Researcher: This site on a TfoX/Sxy family protein from Micrococcales mixes greasy methionines and aromatics with charged arginines. How does an 82-residue minibinder accommodate both?

The target: MELVDRVRAALPRAQERRMFGGTGFLVDGALACSVSPRGLLVRTGRELFAGLVRRPGVAPMVMGGRTSRGWVHVAPDALGDDASLREWVEVAVSAARAAG

The starting binder: SKAERAKRKFLEDAESWFKSAGDPALVAVRVLKKKILEVDDDEKRFDYLAALYRILDKAYKRAPDPKVEDLMVRATRIVYGE

Modelled complex:
């Protein structure tokens, strides 16, 4: 099962939009996460960013040479099991609801 | 830096395309360009880039254009640090 299908199954009510060569999932009108061949881009929010960005397989999103505190890239290797994916999706949903 | 210059060039080229095309989204593109360059909220800055990408995607769907496709590829590279 492709990563996008796994995320879609975990977020059946999210609005989907094509973005950045992949699929973005919106919760309450705010982008929660985005799936691409490079993995999962996750909104963490500013509060959780510092802790989550240090996890194995996680890198900060760097946009034009500037770190986007509040967003992380999660490598596909860190999303192999469904429990890990559900944890990241829950982080994304919580952060998107807080943003919206 | 090289990444910063690429981001600024992308924003300039996106604005220029919507201006030359006479596209009604030009005003929104200008606002988003200013927000992406100036906002001090790292989390929101990406939301503005995502909104600009959506405008590009809508423009491409209405009228496929290689320059719009190139802009969408460049935005993707900015997000992934390429």
């Amino acid at each position: 099962m492709e990563l996008v299908d796994r995320v879609r199954a975990a977020l059946p009510r999210a609005q989907e939009r094509r973005m950045f060569g992949g699929t973005g999932f919106l919760v309450d009108g705010a982008l929660a996460c985005s799936v691409s061949p490079r993995g999962l881009l996750v909104r963490t929010g500013r509060e959780l960013f510092a802790g989550l960005v240090r996890r194995p397989g996680v890198a900060p999103m760097v946009m034009g040479g500037r770190t986007s505190r509040g967003w992380v890239h999660v490598a596909p290797d860190a999303l192999g099991d469904d429990a890990s994916l559900r944890e990241w999706v829950e982080v994304a949903v919580s952060a998107a609801r807080a943003a919206g | 830096s090289k990444a910063e210059r690429a981001k600024r060039k992308f924003l300039e080229d996106a604005e220029s395309w919507f201006k030359s095309a006479g596209d009604p989204a030009l005003v929104a593109v200008r606002v988003l360009k200013k927000k992406i360059l100036e906002v001090d909220d790292d989390e929101k800055r990406f939301d503005y880039l995502a909104a600009l990408y959506r405008i590009l995607d809508k423009a491409y769907k209405r009228a496929p254009d290689p320059k719009v496709e190139d802009l969408m590829v460049r935005a993707t590279r900015i997000v992934y640090g390429e």

Modeller: Mainly through helices 3 and 4. Every structure and binding effect here is a computed prediction, not a measurement.

Researcher: If we swap in D42N and E43K on binder helix 3, does its hold change?

Modeller: It is predicted to lose hold badly. D42 forms salt bridges with target R66 and R69, and E43 with target R43. The replacements settle near target G29 in a different pose, perhaps because that charge pairing is gone.

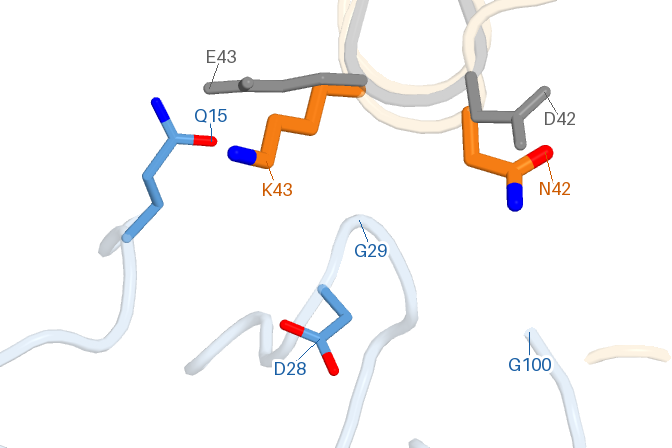
D42N and E43K near target Q15 and G29, with the old binder laid onto the new pose; old side chains are gray, new ones orange and target residues blue. Each close-up shows one of several predicted models, with close polar atoms joined by dashes; the text counts only contacts that most of the models share.

Researcher: Is A3H with Y53G an improvement on the start?

Modeller: No, a large predicted setback. On helix 1, H3 keeps alanine's contact with target G64. On helix 3, Y53 lies against target M19 and F20, whereas glycine only grazes F20. Lost packing and a floppier helix may contribute.

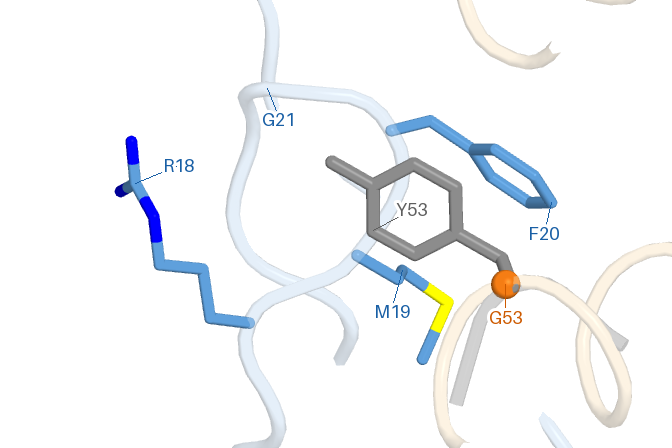
Y53G beside target M19 and F20.

Researcher: Do D42H and F46I bring about stronger binding?

Modeller: No, predicted binding matches the start, which we keep. H42 trades salt bridges for a hydrogen bond to target T67's backbone. On helix 3, I46 retains target M61, M63 and W71 but loses F20, L31 and L41. Neither original side chain seems indispensable.

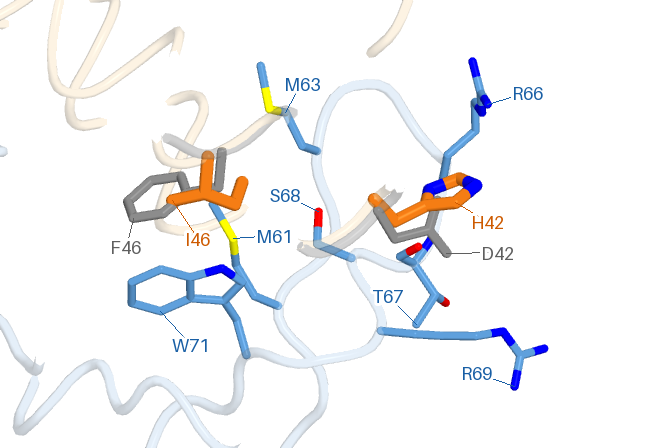
D42H and F46I among target M61, M63, T67 and W71.

Researcher: Are D40G and D42N likely to be harmful?

Modeller: Yes, severely, in the prediction. Loop residue D40 loses its salt bridge to target R66, D42 loses its own, and the pose changes. Removing neighbouring acids together may leave those arginines too little to attract.

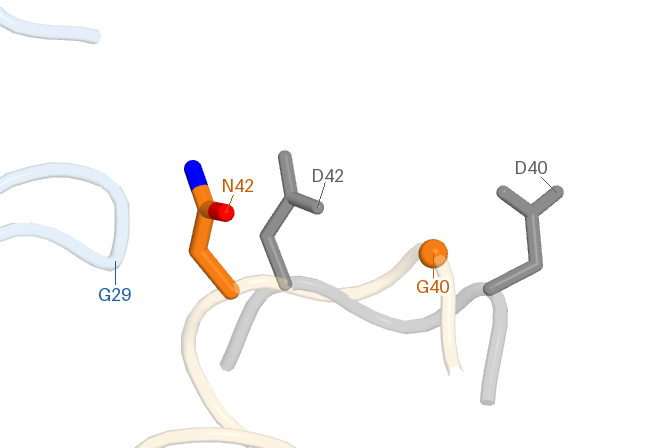
D40G and D42N with target G29, the old binder laid onto the new pose.

Researcher: I need something at least as good as the start. Does F46E with Y80Q clear that bar?

Modeller: No, it is predicted to fall far short, with no reliable pose to inspect. F46 occupies a greasy patch, and Y80 on helix 4 touches target F20, S36, R38 and H73. Burying a charge at 46 could be costly, though Y80Q may share responsibility.

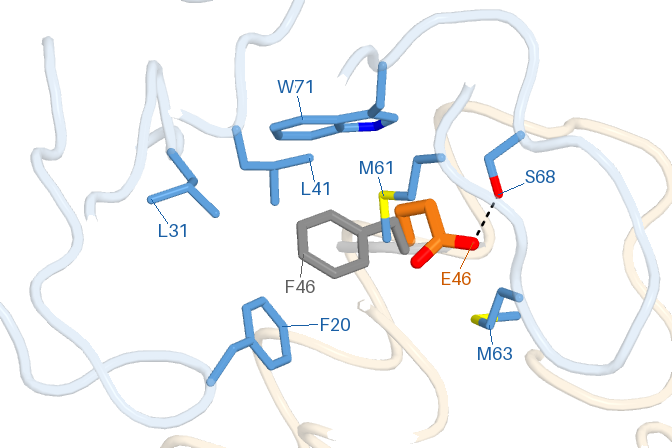
F46E with target F20, L31, L41, M61, M63 and W71.

Researcher: With L49F and K58E on helix 3, does the binder hold on differently?

Modeller: Yes, it is predicted to hold better, and both carry forward. F49 meets target F20 and M63 as leucine does, perhaps filling the space more fully. K58 has no steady contact, while E58 brushes target R17, a more compatible charge. Either could be responsible.

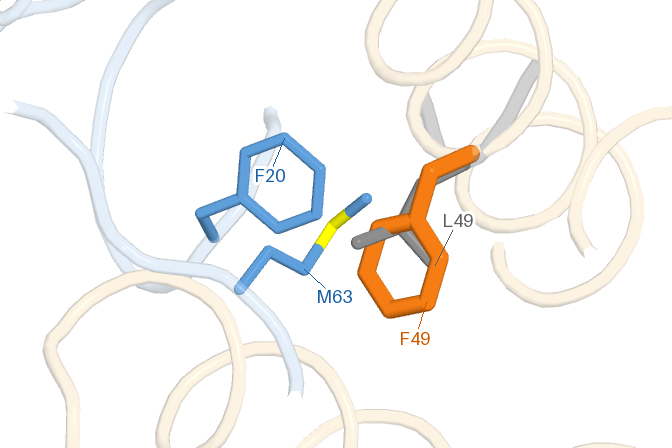
L49F beside target F20 and M63.

Researcher: Does R54A with Y80H improve on the best design so far?

Modeller: No, it is computed to be on par, so neither stays. A54 on helix 3 removes a like-charge contact with target R17. H80 keeps tyrosine's hydrogen bond to target S36, but binder E82 loses its salt bridge to target R38. Gains and losses may cancel.

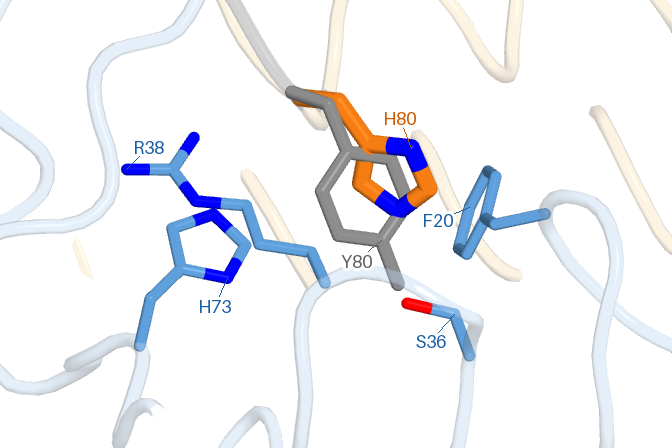
Y80H near target S36, R38 and H73.

Researcher: Does E4D with E43R strengthen binding?

Modeller: No, predicted binding weakens. Position 4, on helix 1, skims target G64 either way. Arginine at binder 43 forfeits the salt bridge to target R43 and the backbone hydrogen bond to target W71, probably the larger cost.

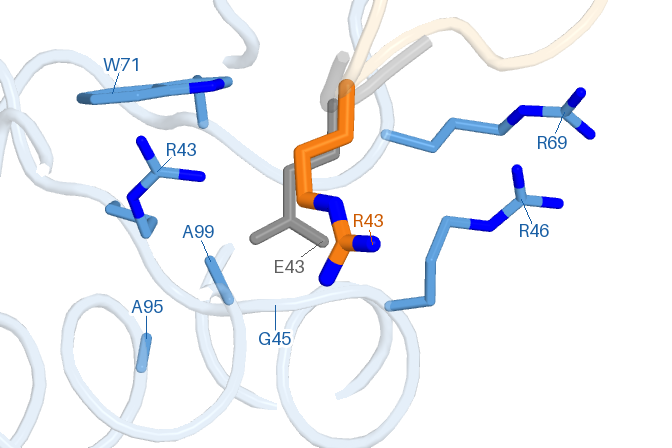
E43R near target R43, W71 and A99.

Researcher: Might D41N with Y53F do harm?

Modeller: They are predicted to be neutral, and we leave them behind. Loop position 41 only brushes target R46 either way. F53 still covers target M19 and F20 without tyrosine's hydrogen bond, suggesting that the ring matters more than the hydroxyl.

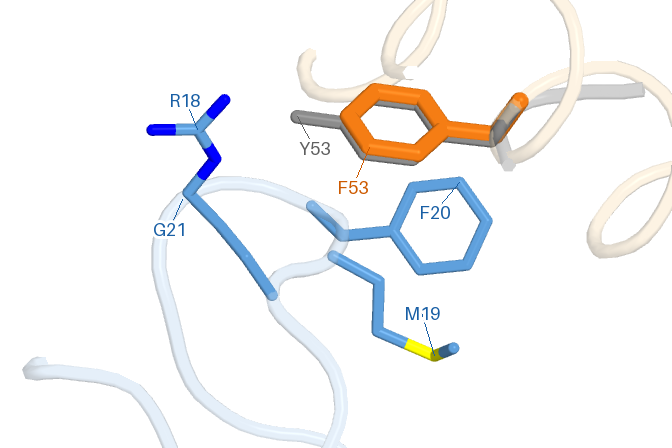
Y53F beside target M19 and F20.

Researcher: Does D42F with E43D at least equal the best design so far?

Modeller: No, it falls short in the prediction. F42 exchanges salt bridges for contacts including target M61 and M63. D43 hydrogen-bonds to target S68 instead of pairing with target R43, so charge may not suffice without glutamate's reach.

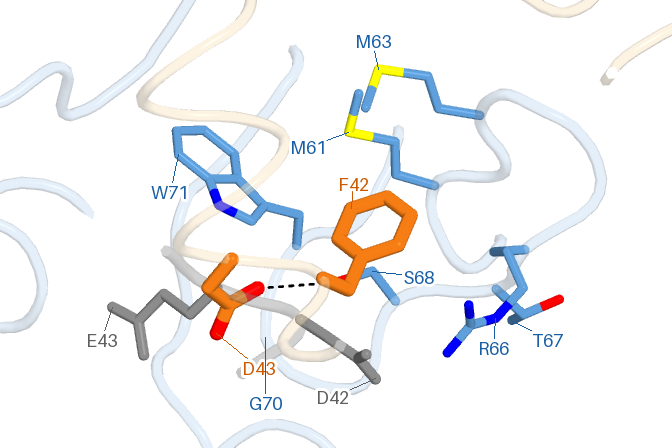
D42F and E43D near target M61, M63 and S68.

Researcher: If we swap in A3E and E4I, does the hold change?

Modeller: Not really; the prediction is as before, and neither is kept. Position 3 still rests against target G64 and position 4 still grazes it. Glycine offers no side chain to complement, which may explain the indifference.

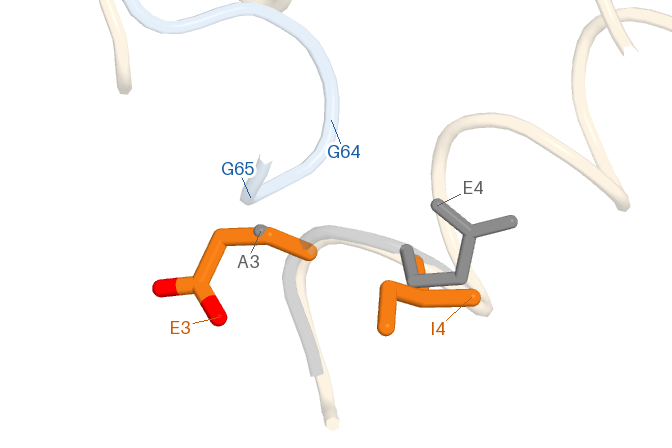
A3E and E4I beside target G64 and G65.

Researcher: Is E4F with A75V an improvement?

Modeller: No, predicted binding drops sharply. F4 remains peripheral. On helix 4, V75 presses against target F20, which alanine only grazes, while binder F49 and Y53 lose interactions with that residue. Crowding is plausible, but the contacts leave the cause unsettled.

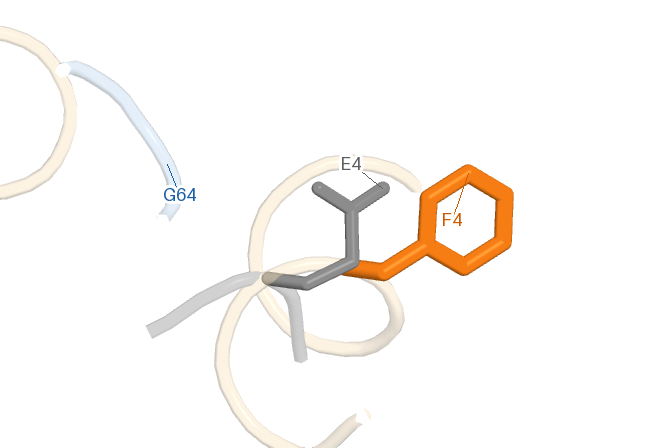
E4F near target G64.

Researcher: Does E4D with E43K give stronger binding?

Modeller: No, it is predicted to be much weaker. D4 again skims target G64. K43 loses the salt bridge to target R43, and binder D42 loses its bridge to target R66. A positive charge seems poorly suited among these arginines.

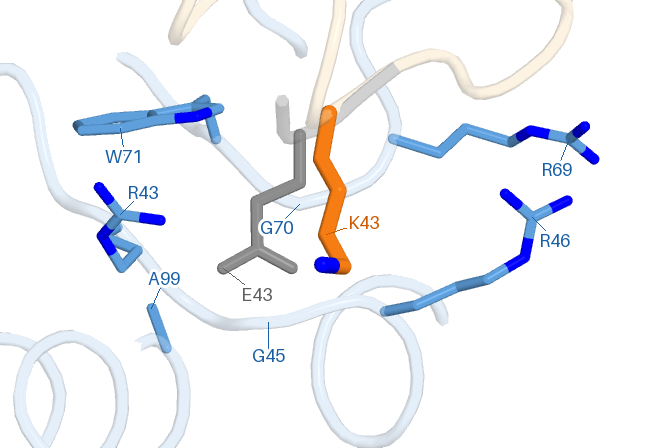
E43K near target R43, R46 and W71.

Researcher: Are Y53P and R54H likely to hurt?

Modeller: Yes, they are predicted to be harmful. H54 eases the like-charge contact with target R17, and P53 still touches target M19 and F20. But tyrosine's hydrogen bond goes, binder A50 leaves target F20, and proline may distort helix 3.

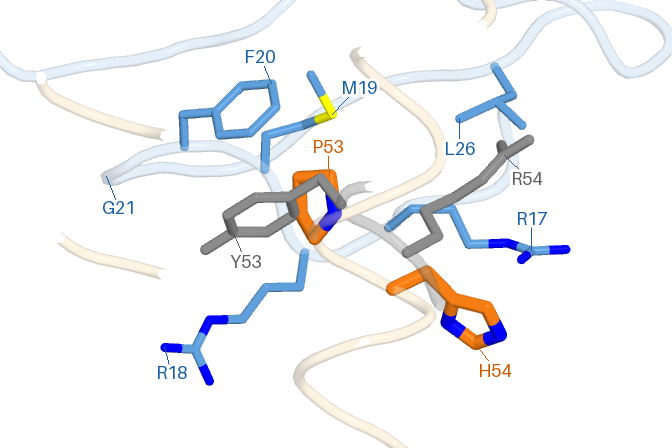
Y53P and R54H near target R17, M19 and F20.

Researcher: Does E43L with R45I keep up with the best design so far?

Modeller: No, its computed binding falls short. On helix 3, I45 removes a like charge near target R66 but loses target M63. L43 touches target G70 and cannot pair with target R43, a loss that may outweigh any relief.

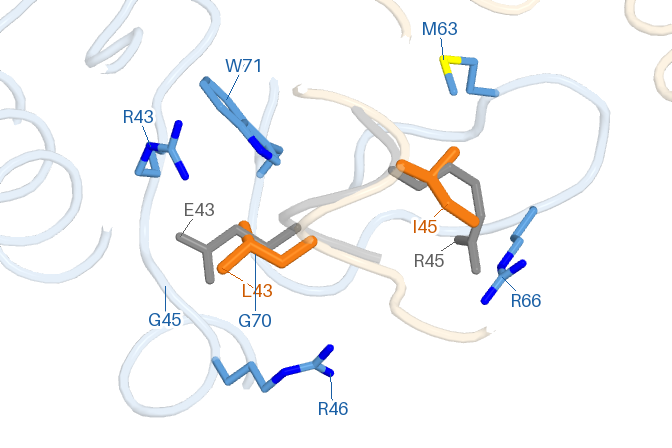
E43L and R45I near target R43, M63, R66 and G70.

Researcher: With F46G and Y80F swapped in, does the binder hold differently?

Modeller: Yes, it is predicted to hold better, and both stay. G46 only brushes the patch that phenylalanine fills. F80 loses the hydrogen bond to target S36 but keeps target R38 and H73. Binder A50 gains target M19, and Y53 gains target R18 and moves its hydrogen bond to target G21. Helix 3 may reseat, but neither substitution can be credited alone.

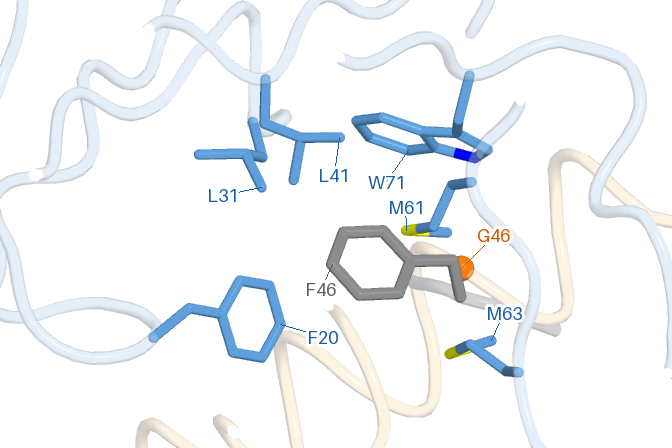
F46G near target M61, M63 and W71.

Researcher: Which design is best overall?

Modeller: The one carrying F46G, L49F, K58E and Y80F. It is predicted to bind far better than the start, with a confidently modelled interface.

Its sequence: SKAERAKRKFLEDAESWFKSAGDPALVAVRVLKKKILEVDDDEKRGDYFAALYRILDEAYKRAPDPKVEDLMVRATRIVFGE

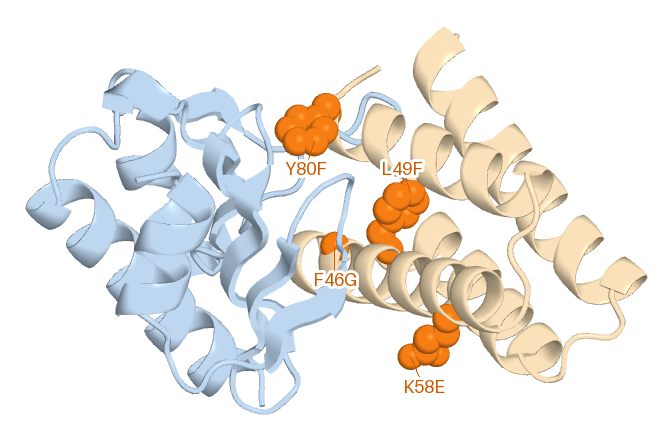
The final complex, with the target pale blue, the binder pale orange and side chains that differ from the start as orange spheres.

Researcher: What does this target want from a binder?

Modeller: The predictions favor a nonpolar core flanked by acids. Binder F49, A50, an aromatic at 53, I78 and V79 cover target M19, F20, M61 and M63, while a ring at 80 meets target R38 and H73. Binder E43 and D47 pair with target R43, and D42, D57 and E82 with target R69, R18 and R38 respectively. Glutamate at 43 looks especially valuable, since every variant replacing it fares worse, whereas 42 can accept histidine and 46 needs no bulk.

Substitutions come in pairs, so individual causes remain inferences. Still, the predictions argue against a positive charge at 43, stripping the acids from both 40 and 42, a charge at 46, glycine or proline at 53, and possibly extra bulk at 75.